A minibinder against 6-O-methylguanine DNA methyltransferase

The surface this binder covers on Corynebacterium 6-O-methylguanine DNA methyltransferase is a patchwork of helices and loops, where a segment near the start of the chain meets several from its last third. The binder, 75 residues long, lies across it using helices 1 and 2. Every structure and binding outcome here is a computational estimate, and none has been measured.

Target sequence: MSEPEDVAQHVLNIAALIPPGNVSTYGEVGKAAGVGPRQVGSIMRQWGSRVSWWRVIKADGTSHDFDRAQAHWEAEGIPLRGKAVRMDLCGLDHKDLGNIAKQ

Starting binder: PSAADVRIVQAIPIFEGKLKKAVKGKSKAEARDIAKYFLSVVERIEKQYKNDPVMQELTREPLEGLMKVIDEVLA

Here is the predicted structure of the unmutated complex.
Amino acid sequence: MSEPEDVAQHVLNIAALIPPGNVSTYGEVGKAAGVGPRQVGSIMRQWGSRVSWWRVIKADGTSHDFDRAQAHWEAEGIPLRGKAVRMDLCGLDHKDLGNIAKQ
Amino acid sequence: PSAADVRIVQAIPIFEGKLKKAVKGKSKAEARDIAKYFLSVVERIEKQYKNDPVMQELTREPLEGLMKVIDEVLA
Repeated sequence: MSEPEDVAQHVLNIAALIPPGNVSTYGEVGKAAGVGPRQVGSIMRQWGSRVSWWRVIKADGTSHDFDRAQAHWEAEGIPLRGKAVRMDLCGLDHKDLGNIAKQ
Repeated sequence: PSAADVRIVQAIPIFEGKLKKAVKGKSKAEARDIAKYFLSVVERIEKQYKNDPVMQELTREPLEGLMKVIDEVLA
């Protein structure tokens, strides 16, 4: 099995910062990682199974795979409105991710 | 503590900020519902670490801060 390139690994490391019970978006992870949301999406499609992929979602709070994500969201207590995550309650922006990365 | 545990400790002040922002301009009923959600977050963290004295100590002060805001909204 191959290893992710440096950029992909950096995106995966940023995604790994998201604590259980929280989510972020492709755009906000991208801002934190210094890459665009399309590149984050590509990386997550290729390598997302190595991280908690259900915590990186679309800006409107929806997932590309609602059925698989829903079970994870329920287990972590992630609040929904319909099929979308309540981003106002548990969404992390790139500044939040940066603060979590600081120690 | 694992890296994931440290990230939970660091996230609690972010939850506090989100609670403060989320209740602004809301009715009492809405604000109470929002505070109850964050209370459930506190309860999950406390349950996760109920047999972990190190994590209980690391989360104590952050959880006290978050609980103060929750209690003010629910009062």

Each variant makes replacements in the current lead, the best binder so far, beginning with the starting design.

Variant R32→K gives roughly the same predicted affinity as the start. Neither side chain at this helix 2 position keeps steady contact with the target, which probably explains the parity, although binder A11 loses its contact with target P19. The lead stays as it is.

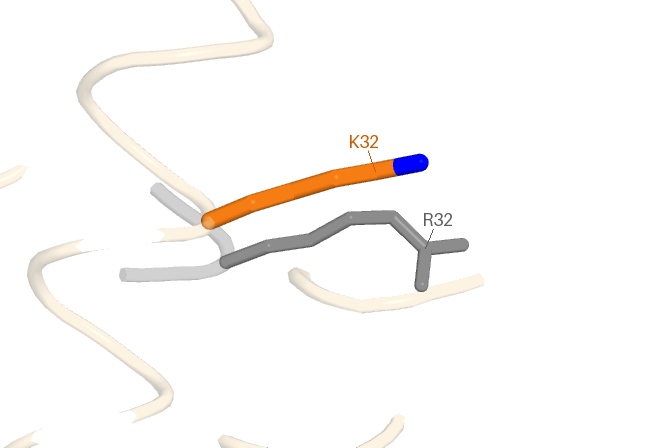
R32→K, with the old side chain gray and the new one orange; target residues, blue in close-ups, are too distant to appear. Only one of the repeated predictions is pictured each time, with dashes for its possible hydrogen bonds; the text follows the consensus of the predictions, so the two can differ.

If K18→S + Y37→R is engineered into the binder, the target is predicted to find it a far looser partner. In the lead, K18 on helix 1 hydrogen-bonds to the backbone of target G91 and forms a salt bridge with target D96, while Y37 on helix 2 rests against target P79 and L89. The variant cannot be placed reliably. Serine's short reach or arginine's charge on a nonpolar patch could be responsible.

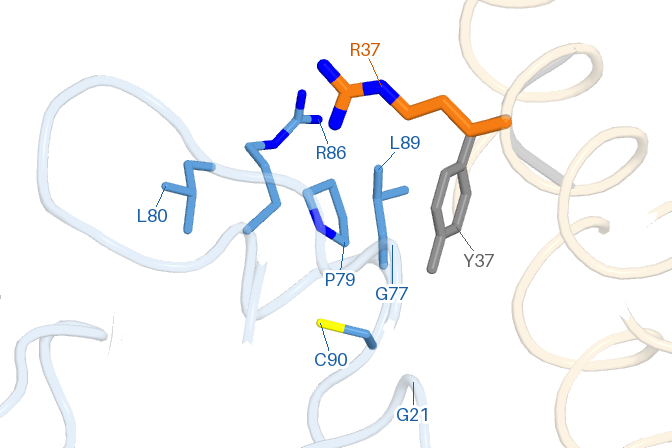
Y37→R, overlaid on the lead's pose, near target P79, R86 and L89.

F15→Y + Y37→M versus the current lead: a large predicted binding advantage to the lead. Binder F15, on helix 1, normally touches target N22. It gains a hydroxyl just as position 37 loses its ring, and no dependable binding arrangement emerges. The two effects cannot be separated.

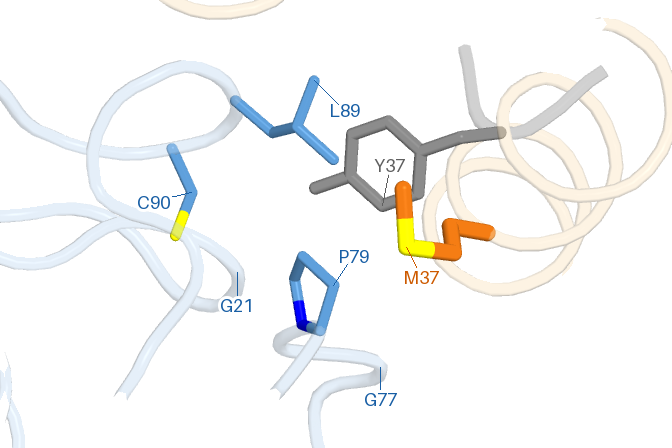
Y37→M beside target G77, P79 and L89.

Following V6→Q + I14→H, the modelled complex shows greatly impaired binding. Both sites lie on helix 1, where V6 has no steady partner and I14 lies against target D96 and I100. The variant's placement is uncertain; polar histidine may spoil that packing, though the pairing leaves this unproven.

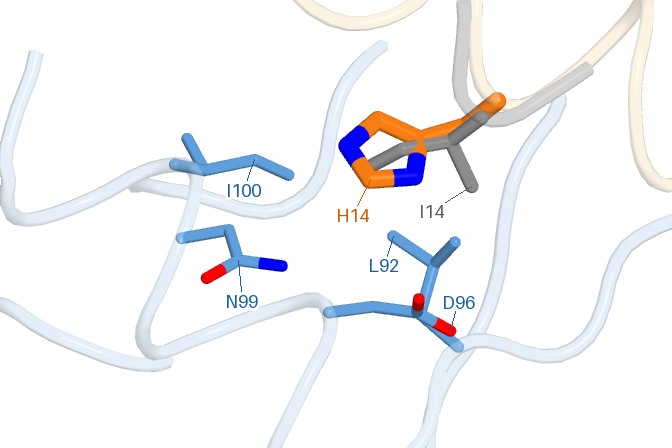
I14→H near target L92, D96 and I100.

Variant Y37→L brings a large loss of predicted affinity. With only this replacement, the binder no longer settles convincingly on the target. Leucine is hydrophobic, so target P79 and L89 apparently need something more, perhaps tyrosine's broad ring, a shape that often stacks well on proline.

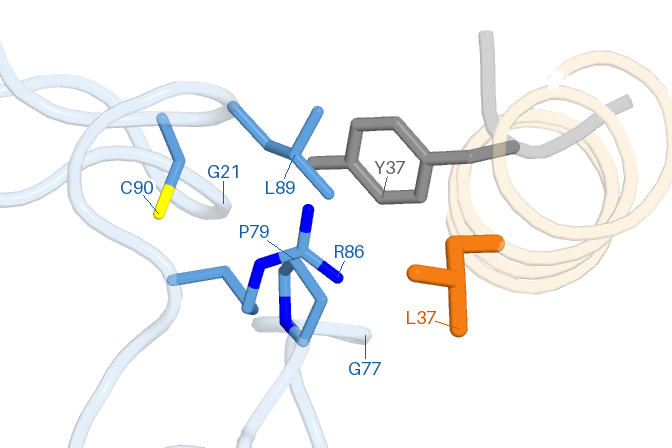
Y37→L with target P79, R86 and L89.

If A11→L is built in, the target is expected to find the binder a far tighter partner. Alanine on helix 1 reaches only target P19, whereas leucine reaches target P19, L92 and I100, plausibly filling a nonpolar hollow between them. Elsewhere, binder V6 picks up target Q103 and binder I14 loses target I100. This variant becomes the current lead.

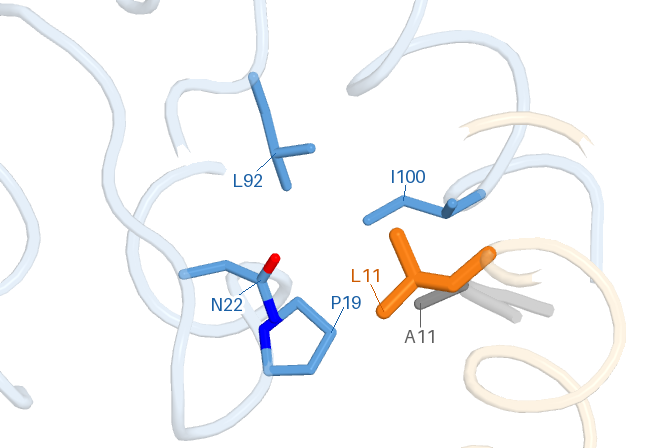
A11→L among target P19, N22, L92 and I100.

Q10→D versus the current lead: the predicted advantage goes to the lead. Q10 on helix 1 touches target Q103, and aspartate keeps that contact and adds a hydrogen bond to it, while binder I34 loses target L89. An extra hydrogen bond need not pay off: a negative charge may sit poorly among the backbone carbonyls ending the nearby target helix.

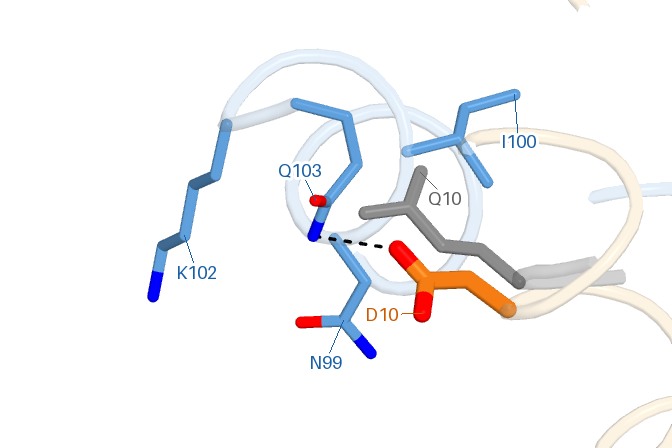
Q10→D near target I100, K102 and Q103.

Following K18→I + Y37→Q, computed binding is severely impaired. Isoleucine cannot make lysine's hydrogen bond to the backbone of target G91, and glutamine offers target P79 and L89 a polar amide in place of a ring. Either could matter, and there is no trustworthy model of the new contacts.

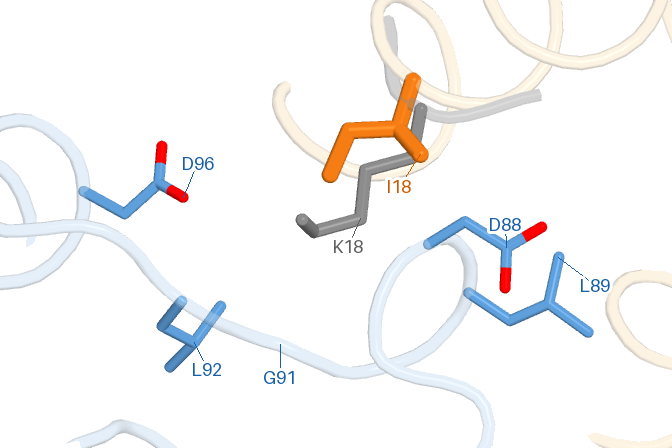
K18→I, overlaid on the lead's pose, near target L89, G91 and D96.

Variant K18→N lowers predicted affinity. Asparagine still hydrogen-bonds to the target backbone, but at L89 instead of G91. Lysine's length and positive charge seem better suited to this loop, with acidic target D96 close by.

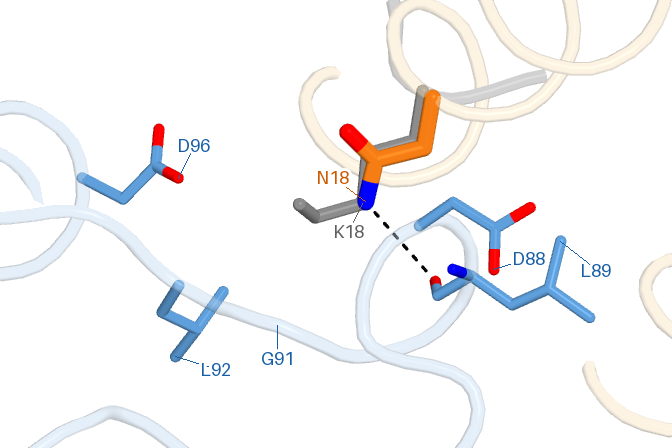
K18→N beside target L89, G91 and D96.

If I14→P + K18→R is introduced, the binder is predicted to become a much looser partner. The lead uses these positions to touch target D96 and bond to target G91; the variant finds no clear seat. Proline may disrupt helix 1, but arginine's own effect remains unknown.

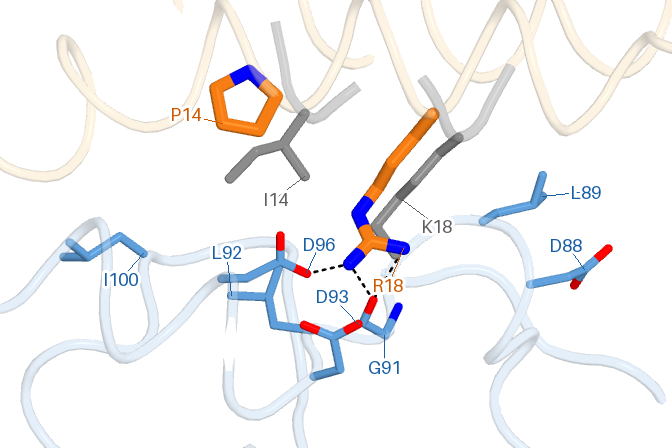
I14→P + K18→R with target G91, L92, D96 and I100.

L11→Y + Y37→F versus the current lead: predicted binding strongly favors the lead. Tyrosine may be too bulky for the space binder L11 fills among target P19, L92 and I100, while phenylalanine removes the hydroxyl from the ring facing target P79 and L89. With two replacements and no reliable complex, we cannot tell whether that hydroxyl matters.

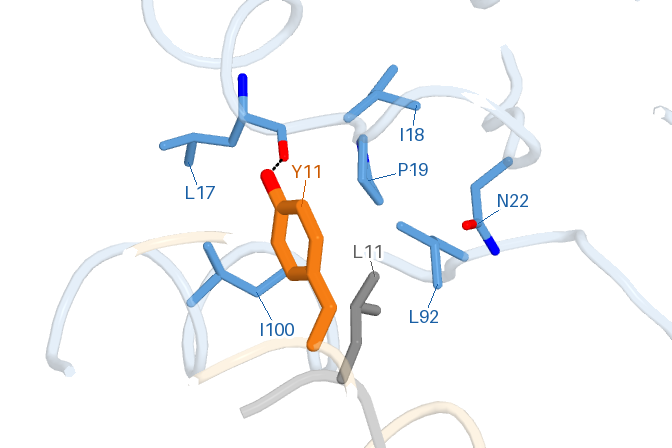
L11→Y among target P19, N22, L92 and I100.

Following I14→H + A22→W, the complex shows much weaker predicted binding, and its geometry is uncertain. Binder I14 ordinarily meets target D96, while A22 on helix 1 only grazes target L89. Tryptophan could crowd that edge, and histidine is again a suspect, but neither is tested alone.

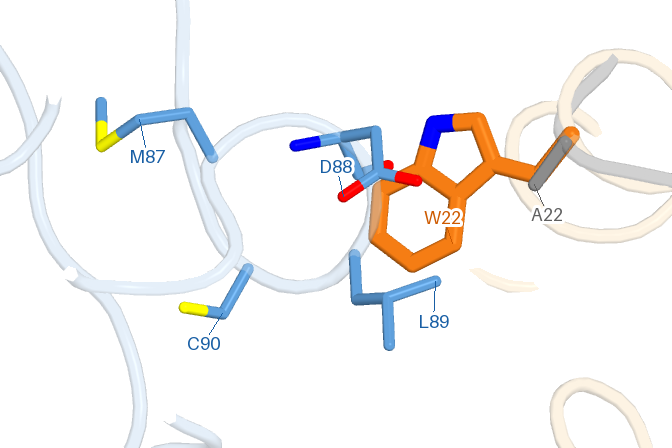
A22→W, overlaid on the lead's pose, near target M87, D88 and L89.

Variant Y37→M + R44→K gives a steep drop in predicted affinity, with no credible placement. R44 on helix 2 merely brushes target E76 and G77. Losing the ring against target P79 and L89 would fit the Y37→L result, although lysine may contribute.

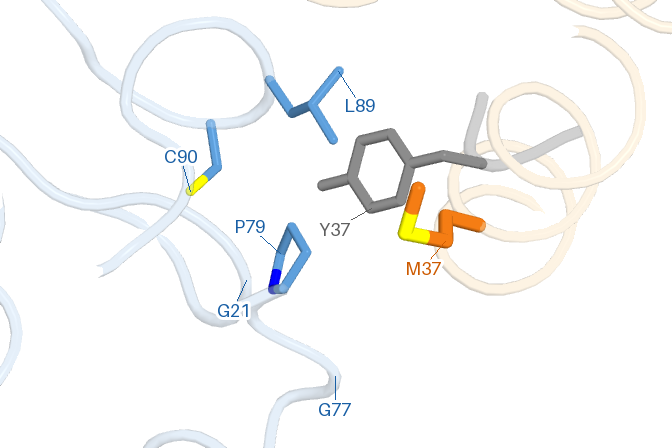
Y37→M near target G77, P79 and L89.

If V6→S + Q10→R is engineered in, the target is predicted to find a tighter partner. Both old side chains touch target Q103. Binder S6 has no lasting contact, but R10 lies along target I100 and K102 and hydrogen-bonds to both backbones; binder I34 loses target L89. Arginine suits the exposed carbonyls at a helix end, a plausible explanation, though the gain belongs to the pair. Both replacements join L11 in the current lead.

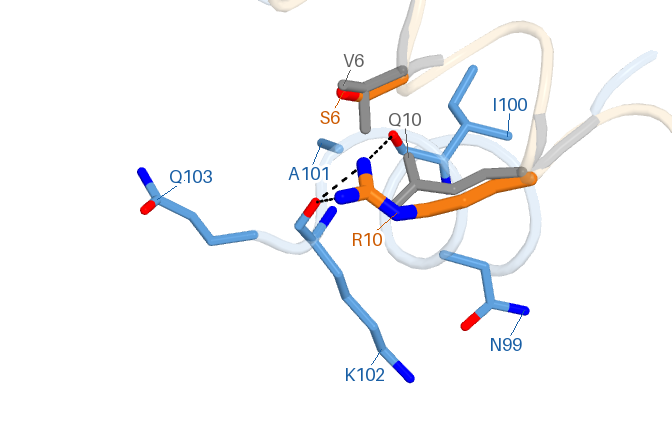
V6→S + Q10→R beside target I100, K102 and Q103.

R7→V versus the current lead: advantage to the lead in predicted binding. R7 on helix 1 spans target L17, I100 and A101, whereas valine touches target P19 and I100. Binder L11 also loses target I100. Binder K18 regains its salt bridge to target D96, and binder I34 its contact with target L89, but these apparently cannot replace arginine's reach.

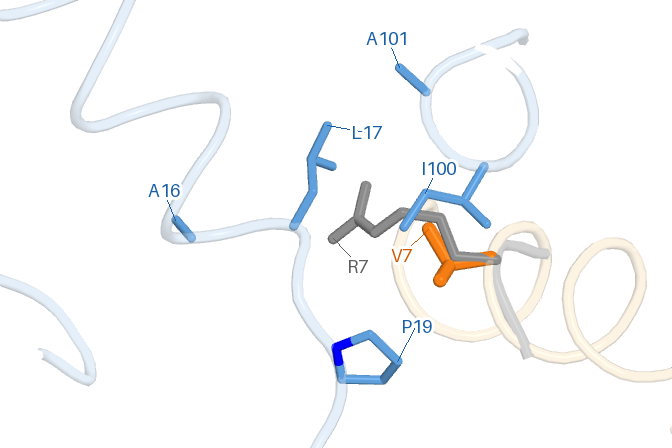
R7→V among target L17, P19, I100 and A101.

Following R10→F, the modelled complex shows impaired binding. Phenylalanine lies against target N99, I100 and Q103, and binder R7 trades target L17 for Q103. The ring cannot donate arginine's hydrogen bonds to the backbone, suggesting that packing alone serves this position less well.

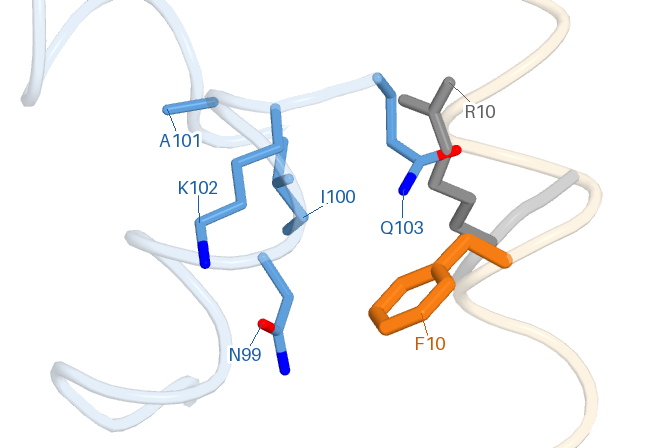
R10→F near target N99, I100 and Q103.

Variant I8→H + R10→E produces a large loss of predicted affinity. On helix 1, I8 skims target P19, while histidine has no stable partner. Glutamate exchanges the backbone bonds at target I100 and K102 for a hydrogen bond to target Q103. Binder R7 gains a backbone bond to target L17 and contact with target P19. The result echoes Q10→D, though histidine's share is unresolved.

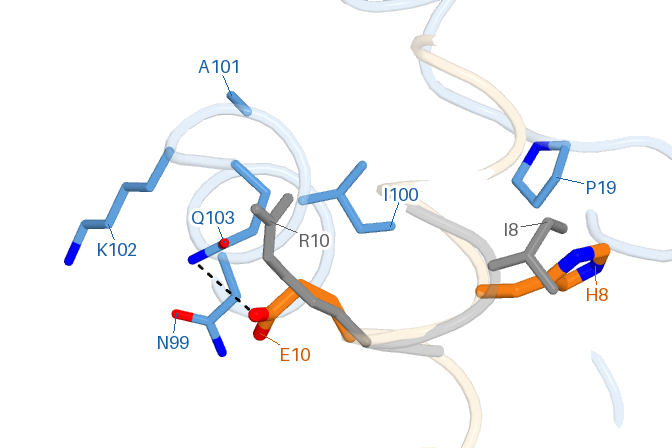
I8→H + R10→E with target P19, I100, K102 and Q103.

The best design overall carries V6→S + Q10→R + A11→L. It is predicted to bind far better than the start, with a confidently modelled interface.

Final binder: PSAADSRIVRLIPIFEGKLKKAVKGKSKAEARDIAKYFLSVVERIEKQYKNDPVMQELTREPLEGLMKVIDEVLA

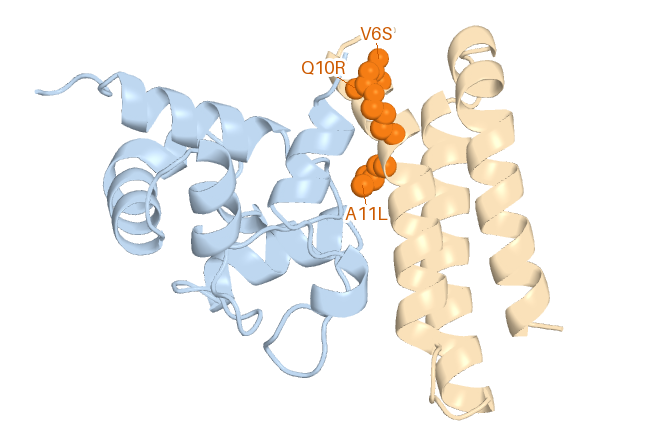
The final complex, with the target pale blue, the binder pale orange and side chains that differ from the start as orange spheres.

The predictions favor a nonpolar center flanked by long, positively charged side chains. On binder helix 1, that means leucine at 11 to fit target P19, L92 and I100, arginine at 7 to span target L17, I100 and A101, arginine at 10 for the backbone of target I100 and K102, and lysine at 18 for that of target G91. On helix 2, they favor tyrosine at 37 against target P79 and L89. Binder I14, F15 and F38 touch target D96, N22 and L89 respectively, and binder E30 forms a salt bridge with target R81, though none of these is tested alone.

The predictions disfavor aspartate or phenylalanine at binder position 10, the shorter valine at 7 and asparagine at 18, and leucine at 37. Every other replacement of Y37 also fares poorly, as do glutamate at 10, tyrosine at 11 and histidine or proline at 14, but those cautions rest on paired replacements and are less certain.